Side-chain swaps in a minibinder against a YozE SAM-like domain

The binder covered a helical surface on a YozE SAM-like domain-containing protein from Staphylococcaceae, where aromatic and leucine side chains lay among acidic ones. The starting design, an 88-residue minibinder, faced it mainly with its second and third helices. All structures and outcomes here were computed, and real binding may differ.

Target: MKNYSFYQYIRTRRGEASPIGLLAEHIAGDAMFPKYSDDYLELSDYLERNPYEDMPLSHYDTAFEDYRNWLEH

Starting binder: MSEEEKKRRKLEILRAVLIEVLYIAERNVDKEALKKILKLYLKYVIKYGGAEEMSKVREIFKVLKKEGKEKAIEAIKEALEEVEKKLQ

The predicted pose of the binder on its target:
Amino acid sequence: MKNYSFYQYIRTRRGEASPIGLLAEHIAGDAMFPKYSDDYLELSDYLERNPYEDMPLSHYDTAFEDYRNWLEH
Amino acid sequence: MSEEEKKRRKLEILRAVLIEVLYIAERNVDKEALKKILKLYLKYVIKYGGAEEMSKVREIFKVLKKEGKEKAIEAIKEALEEVEKKLQ
């Protein structure tokens, strides 16, 4: 069974009044974001090379944990 | 089983893996072998860990790349101490 990518997951968090909601808005506006990846390190490296304003990677780590938990359903 | 009991069991798995990682790392493996072992540990972190453990593994990879094997082993020991503290 195919799994959703991190991009597909994080877009479901758009509109939330939270750091993860803000991350979702940044990602939605980033045309170069790797839209098909489920790889933690690949996405972490991308975000380090392409940092969003006021978005520490700790929020990405929290979002990735939520993504993994969401996939288990 | 309670959510807290499930979290404890997952941390116990990570602790066991970290002990094996350190055992192997301290047996004079080269930098590439340590990188391979850390990638294996990352798979366990993705499955059983949380955001804190993910962040720590990312830092260990950066330390290995920029500061070398000896400093990476120190960072792995710190990761084990952090997991053990949570299991107290």

Each variant was built on and compared with the template, the best design up to that point. Swaps always name binder residues.

Variant 1. I46V, G49A and M54I were made together. I46 (helix 2) and M54 (helix 3) had rested on target Y40 and F64, with M54 also reaching E65, while the backbones of I46 and loop residue G49 hydrogen-bonded to target R68. Predicted affinity improved, and this became the template. V46 kept both aromatic contacts, I54 lay against target Y40 and D61, and the two R68 bonds disappeared. Binder K65 replaced K62 as the partner of target E48. The branched side chains may have seated better, but no swap could be credited alone.

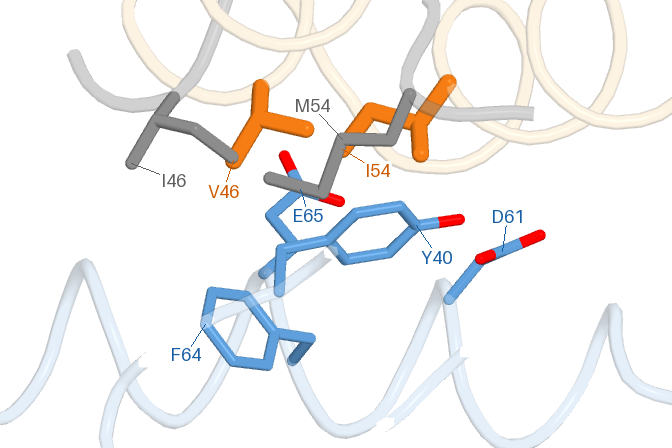
M54I and I46V near target Y40, D61, F64 and E65, with old side chains gray, new ones orange and target residues blue. Only one of the repeated predictions is pictured each time, with dashes for its possible hydrogen bonds; a bond that most other predictions lack is treated as absent in the text.

Variant 2. L42F, R58H and K62H came next. L42 had leaned on target Y40 and L41, R58 had bonded to target Y40 and D61, and K62 had grazed target E48. The binder was predicted to attach far less firmly. No reliable pose emerged; histidine probably lacked the reach and charge for arginine's salt bridge, though the other swaps may have contributed.

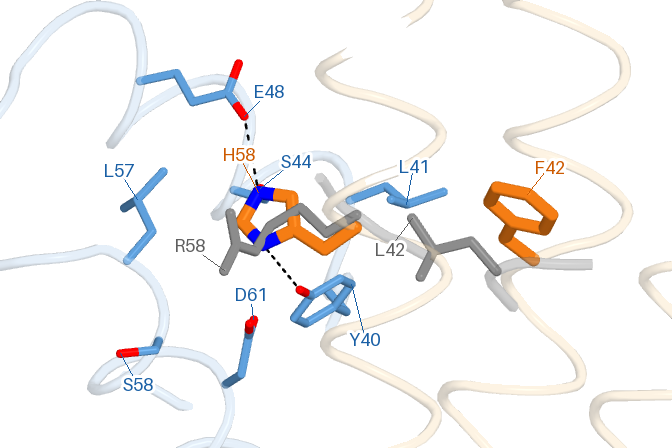
R58H and L42F near target Y40, L41, L57 and D61.

Variant 3. K39H, V46E and A49G altered residues touching, respectively, target L41, the Y40/F64 pair and, faintly, E65. For predicted binding, the set was very harmful. The binder could not be placed reliably. A carboxylate against two aromatic rings was the likeliest cause, since the starting design had accommodated G49.

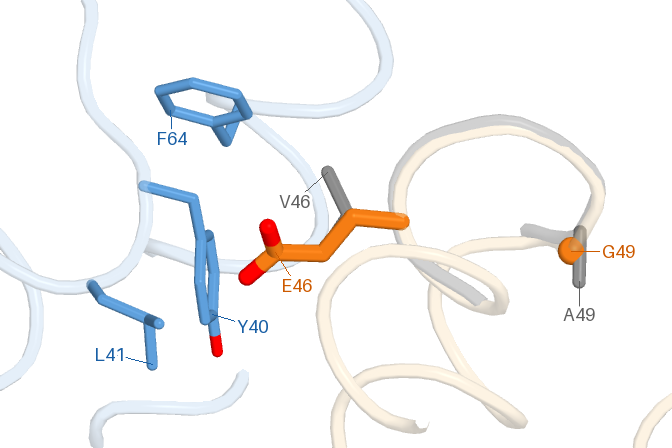
V46E and A49G overlaid on the template's pose, near target Y40, L41 and F64.

Variant 4. V46W, G50K and R58I replaced the valine on target Y40 and F64, a loop glycine skimming target E65, and the arginine paired with target D61. This binder was expected to bind far less avidly than the template. Its position was uncertain. Tryptophan may have crowded the aromatic patch, and isoleucine could not supply the salt bridge.

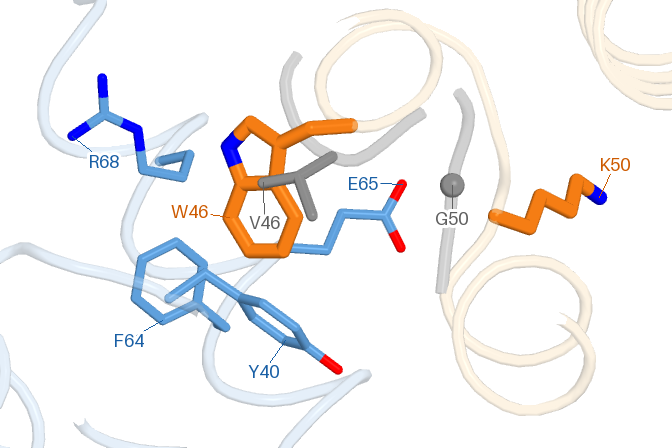
V46W and G50K overlaid on the template's pose, near target Y40, F64, E65 and R68.

Variant 5. F61L changed a helix 3 residue that had no persistent target contact in the template. Modeling suggested that the binder gained affinity, and the swap was carried forward. L61 made no lasting contact either, so the contacts did not explain the gain.

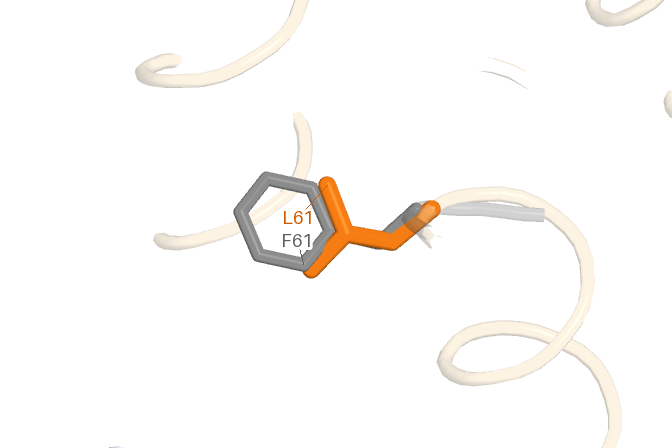
F61L, with no target residue close enough to be drawn.

Variant 6. Y23S and K62M were combined. Y23, in helix 1, had no lasting target contact, and K62 only brushed target E48. The computed outcome was an improvement, and both swaps entered the template. S23 still made no stable contact, whereas M62 settled against target E48 and L57; binder A51 left target D61. Methionine's flexible, nonpolar chain plausibly suited the leucine, although its effect was not isolated.

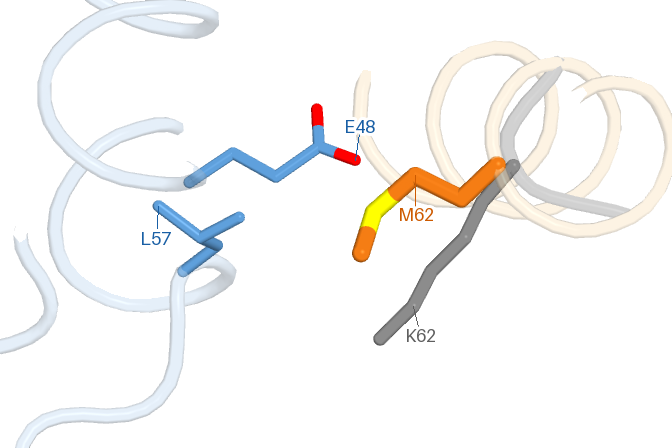
K62M beside target E48 and L57.

Variant 7. L42M, A49G and A51E were tried together. L42 sat on target Y40 and L41, the A49 backbone now bonded to target R68, and A51 nestled against target T62 and E65. Predicted affinity was severely compromised. No dependable pose was found. Glutamate may have been too large and too negative beside target E65, but the causes could not be separated.

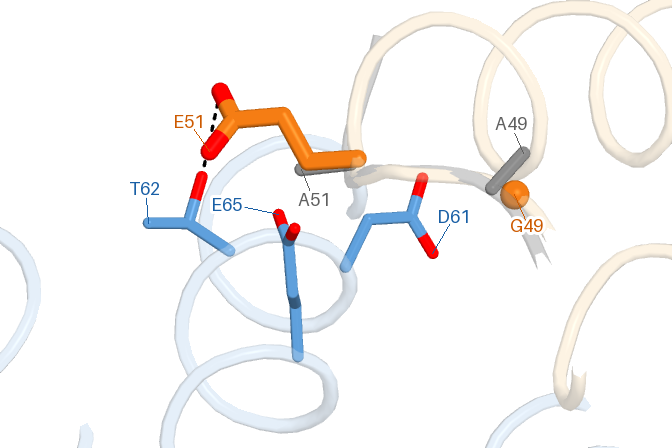
A51E and A49G near target D61, T62 and E65.

Variant 8. V45I and R58V changed a valine at the fringe of target R68 and the arginine that lay along target L57 and paired with D61. The model had the binder attaching much less firmly. Again it found no settled pose. Every variant lacking R58 had fared this way, suggesting that the salt bridge mattered, though each carried other swaps.

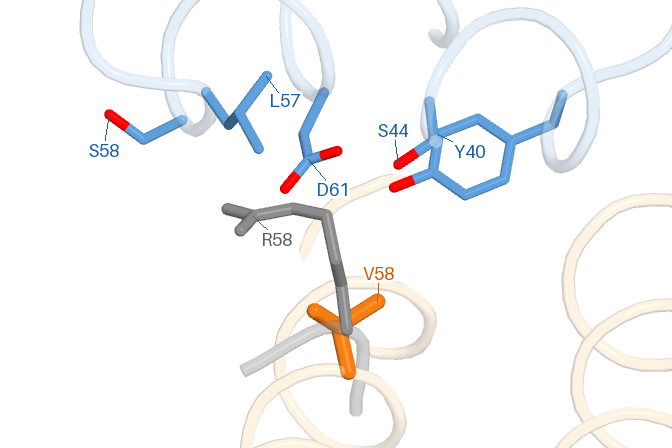
R58V near target Y40, L57, S58 and D61.

Variant 9. Y48Q, G50R and I54F involved two residues skirting target R68 and E65, respectively, and the isoleucine on target Y40 and D61. For predicted binding they were about inconsequential, and the template stayed. Q48 and R50 remained peripheral, while F54 kept isoleucine's contacts and added target E65. Binder K10 lost its salt bridge to that residue. Position 54 apparently had room for a larger hydrophobe.

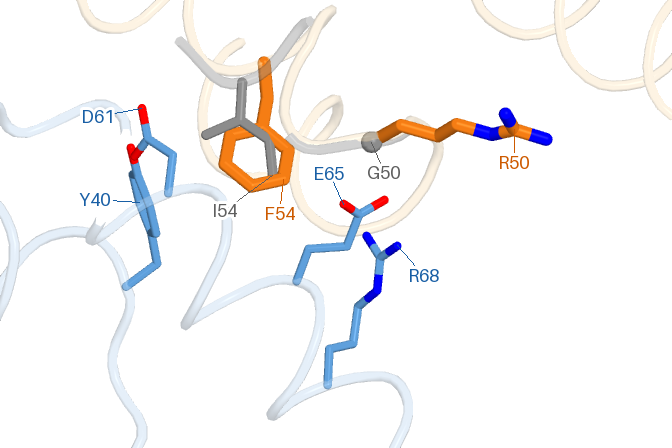
I54F and G50R near target Y40, D61, E65 and R68.

Variant 10. K43R and S55T changed a lysine resting on target L41 and a helix 3 serine hydrogen-bonded to target D61. The binder was expected to bind about as avidly as the template, which was kept. R43 added a salt bridge to target D39, without evident benefit. T55 preserved the hydrogen bond, presumably because it too offered a short hydroxyl side chain.

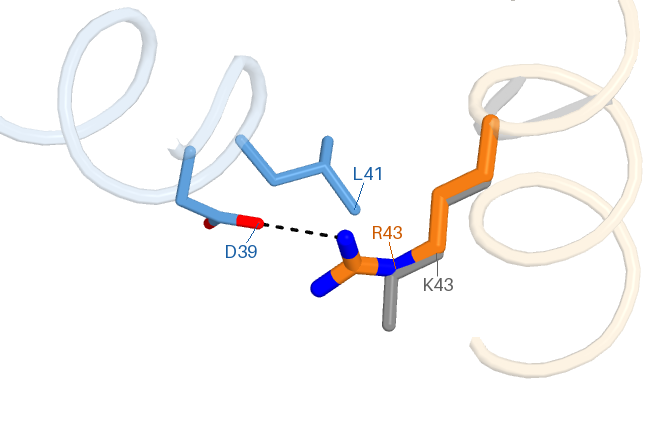
K43R beside target D39 and L41.

Variant 11. S55K alone replaced the serine bonded to target D61. Modeling suggested a large loss of affinity. K55 lay against target S58 and made no bond to D61. Despite its complementary charge, lysine was probably too long to take the hydroxyl's place.

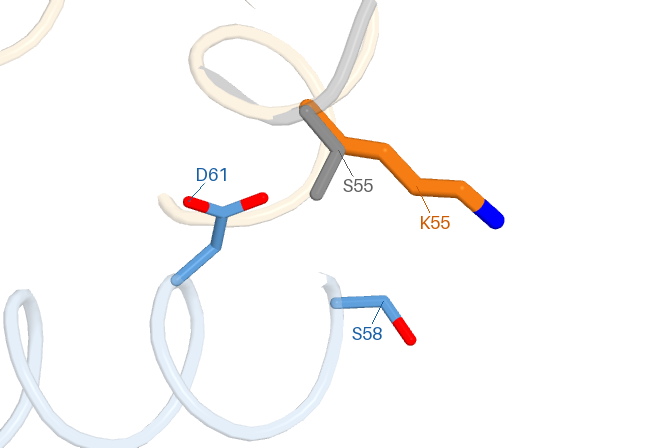
S55K near target S58 and D61.

Variant 12. M62F exchanged the methionine touching target E48 and L57. The predicted result was essentially no change, and M62 was retained. F62 met only E48, so this position seemed tolerant of different nonpolar shapes.

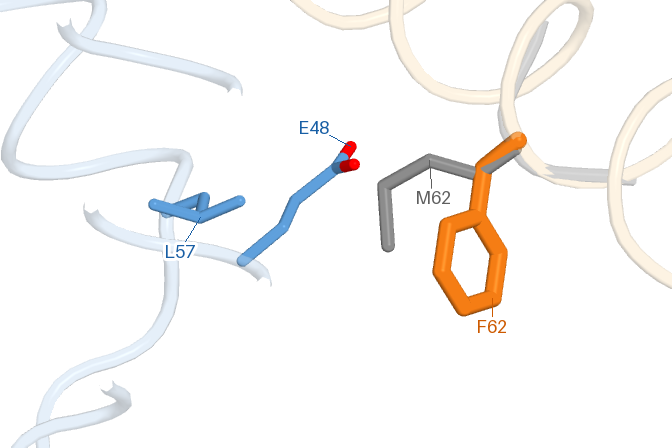
M62F near target E48 and L57.

Variant 13. L42F and K47E changed the leucine on target Y40 and L41 and a lysine barely reaching target R68. Predicted affinity was compromised. F42 held no stable target contact, and E47 formed no salt bridge with R68. The ring probably fitted poorly where leucine had sat, although the charge reversal could have contributed.

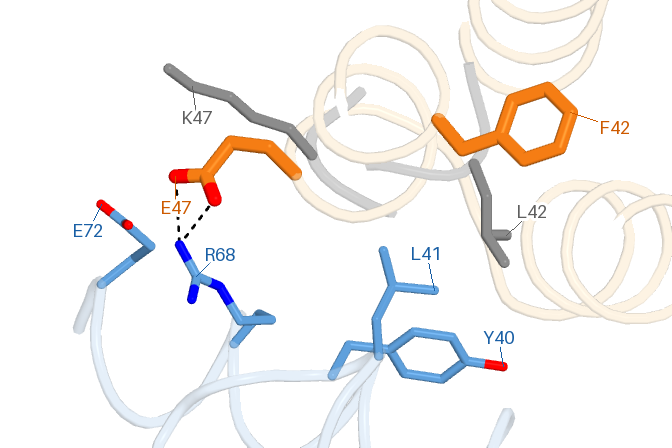
L42F and K47E near target Y40, L41, R68 and E72.

Variant 14. I54E replaced the isoleucine lying against target Y40 and D61. The binder was predicted to hold far less firmly. It had no trustworthy pose. A position that accepted methionine, isoleucine and phenylalanine now carried a negative charge, likely costly to bury and repelled by target D61.

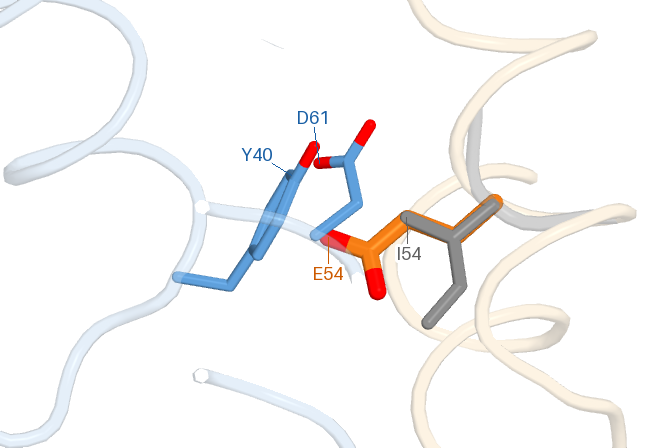
I54E overlaid on the template's pose, near target Y40 and D61.

Variant 15. S55Y put an aromatic residue in place of the serine bonded to target D61. In the model it was very harmful to binding. Y55 met target S58 instead, and binder R58 gained a hydrogen bond to target Y40. A hydroxyl apparently did not suffice when carried on a long, bulky side chain.

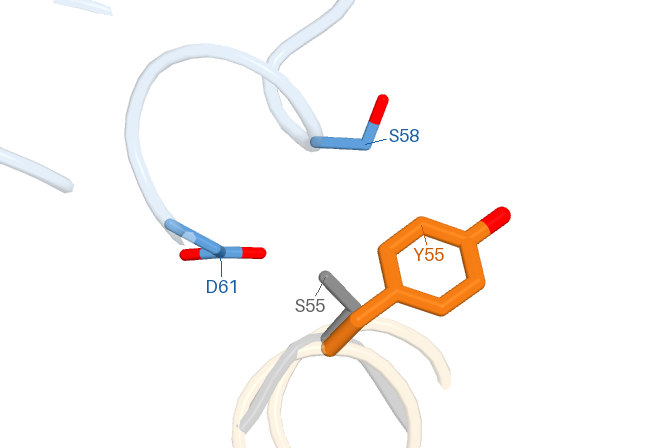
S55Y near target S58 and D61.

Variant 16. K10E and S55L changed the helix 1 lysine paired with target E65 and the serine bonded to target D61. This binder was expected to bind much less avidly than the template. No convincing pose remained. E10 may have repelled E65 and leucine lacked the hydroxyl, so either could have been responsible.

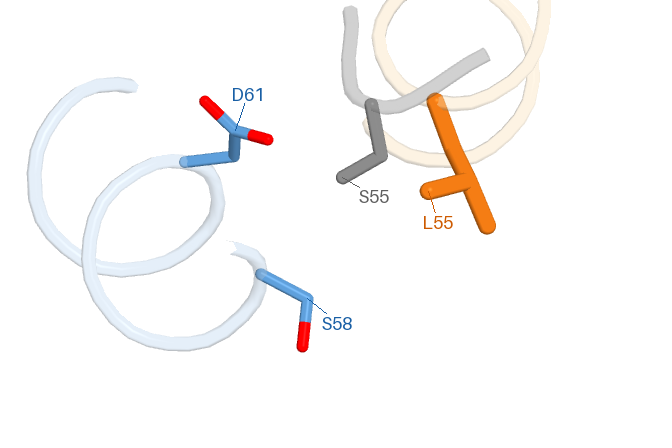
S55L near target S58 and D61.

The best design was variant 6, carrying Y23S, I46V, G49A, M54I, F61L and K62M. It was predicted to bind far better than the start, with a confidently modeled interface.

Final binder: MSEEEKKRRKLEILRAVLIEVLSIAERNVDKEALKKILKLYLKYVVKYAGAEEISKVREILMVLKKEGKEKAIEAIKEALEEVEKKLQ

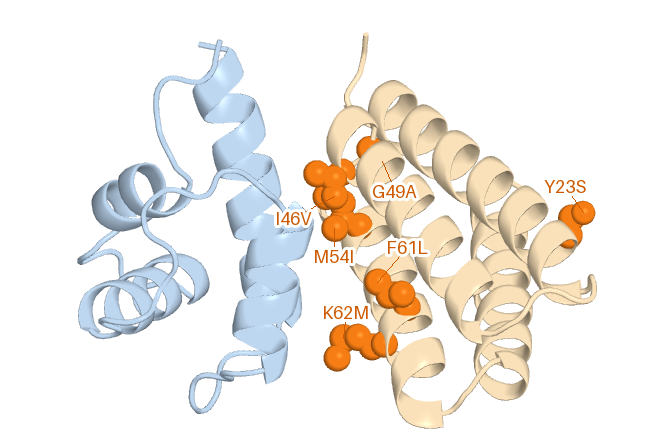
The final complex, with the target pale blue, the binder pale orange and side chains differing from the start as orange spheres.

The predictions favored nonpolar cover for target Y40, L41 and F64: leucine at binder position 42, a compact branched residue at 46, and a hydrophobe such as isoleucine or phenylalanine at 54. At target D61 they favored serine or threonine at binder 55, the clearest requirement, alongside R58. Methionine or phenylalanine suited 62, and leucine was preferred to phenylalanine at 61. Around this core, binder A49 and A51 offered backbone bonds to target R68 and E65, while binder K10 paired with target E65 and binder K65 with target D45 and E48. The predictions argued against long or bulky residues at 55 and an acid at 54. Less certainly, because those swaps came in groups, they disfavored losing R58, aromatic rings at 42 or 46, and acids at 10, 46 or 51.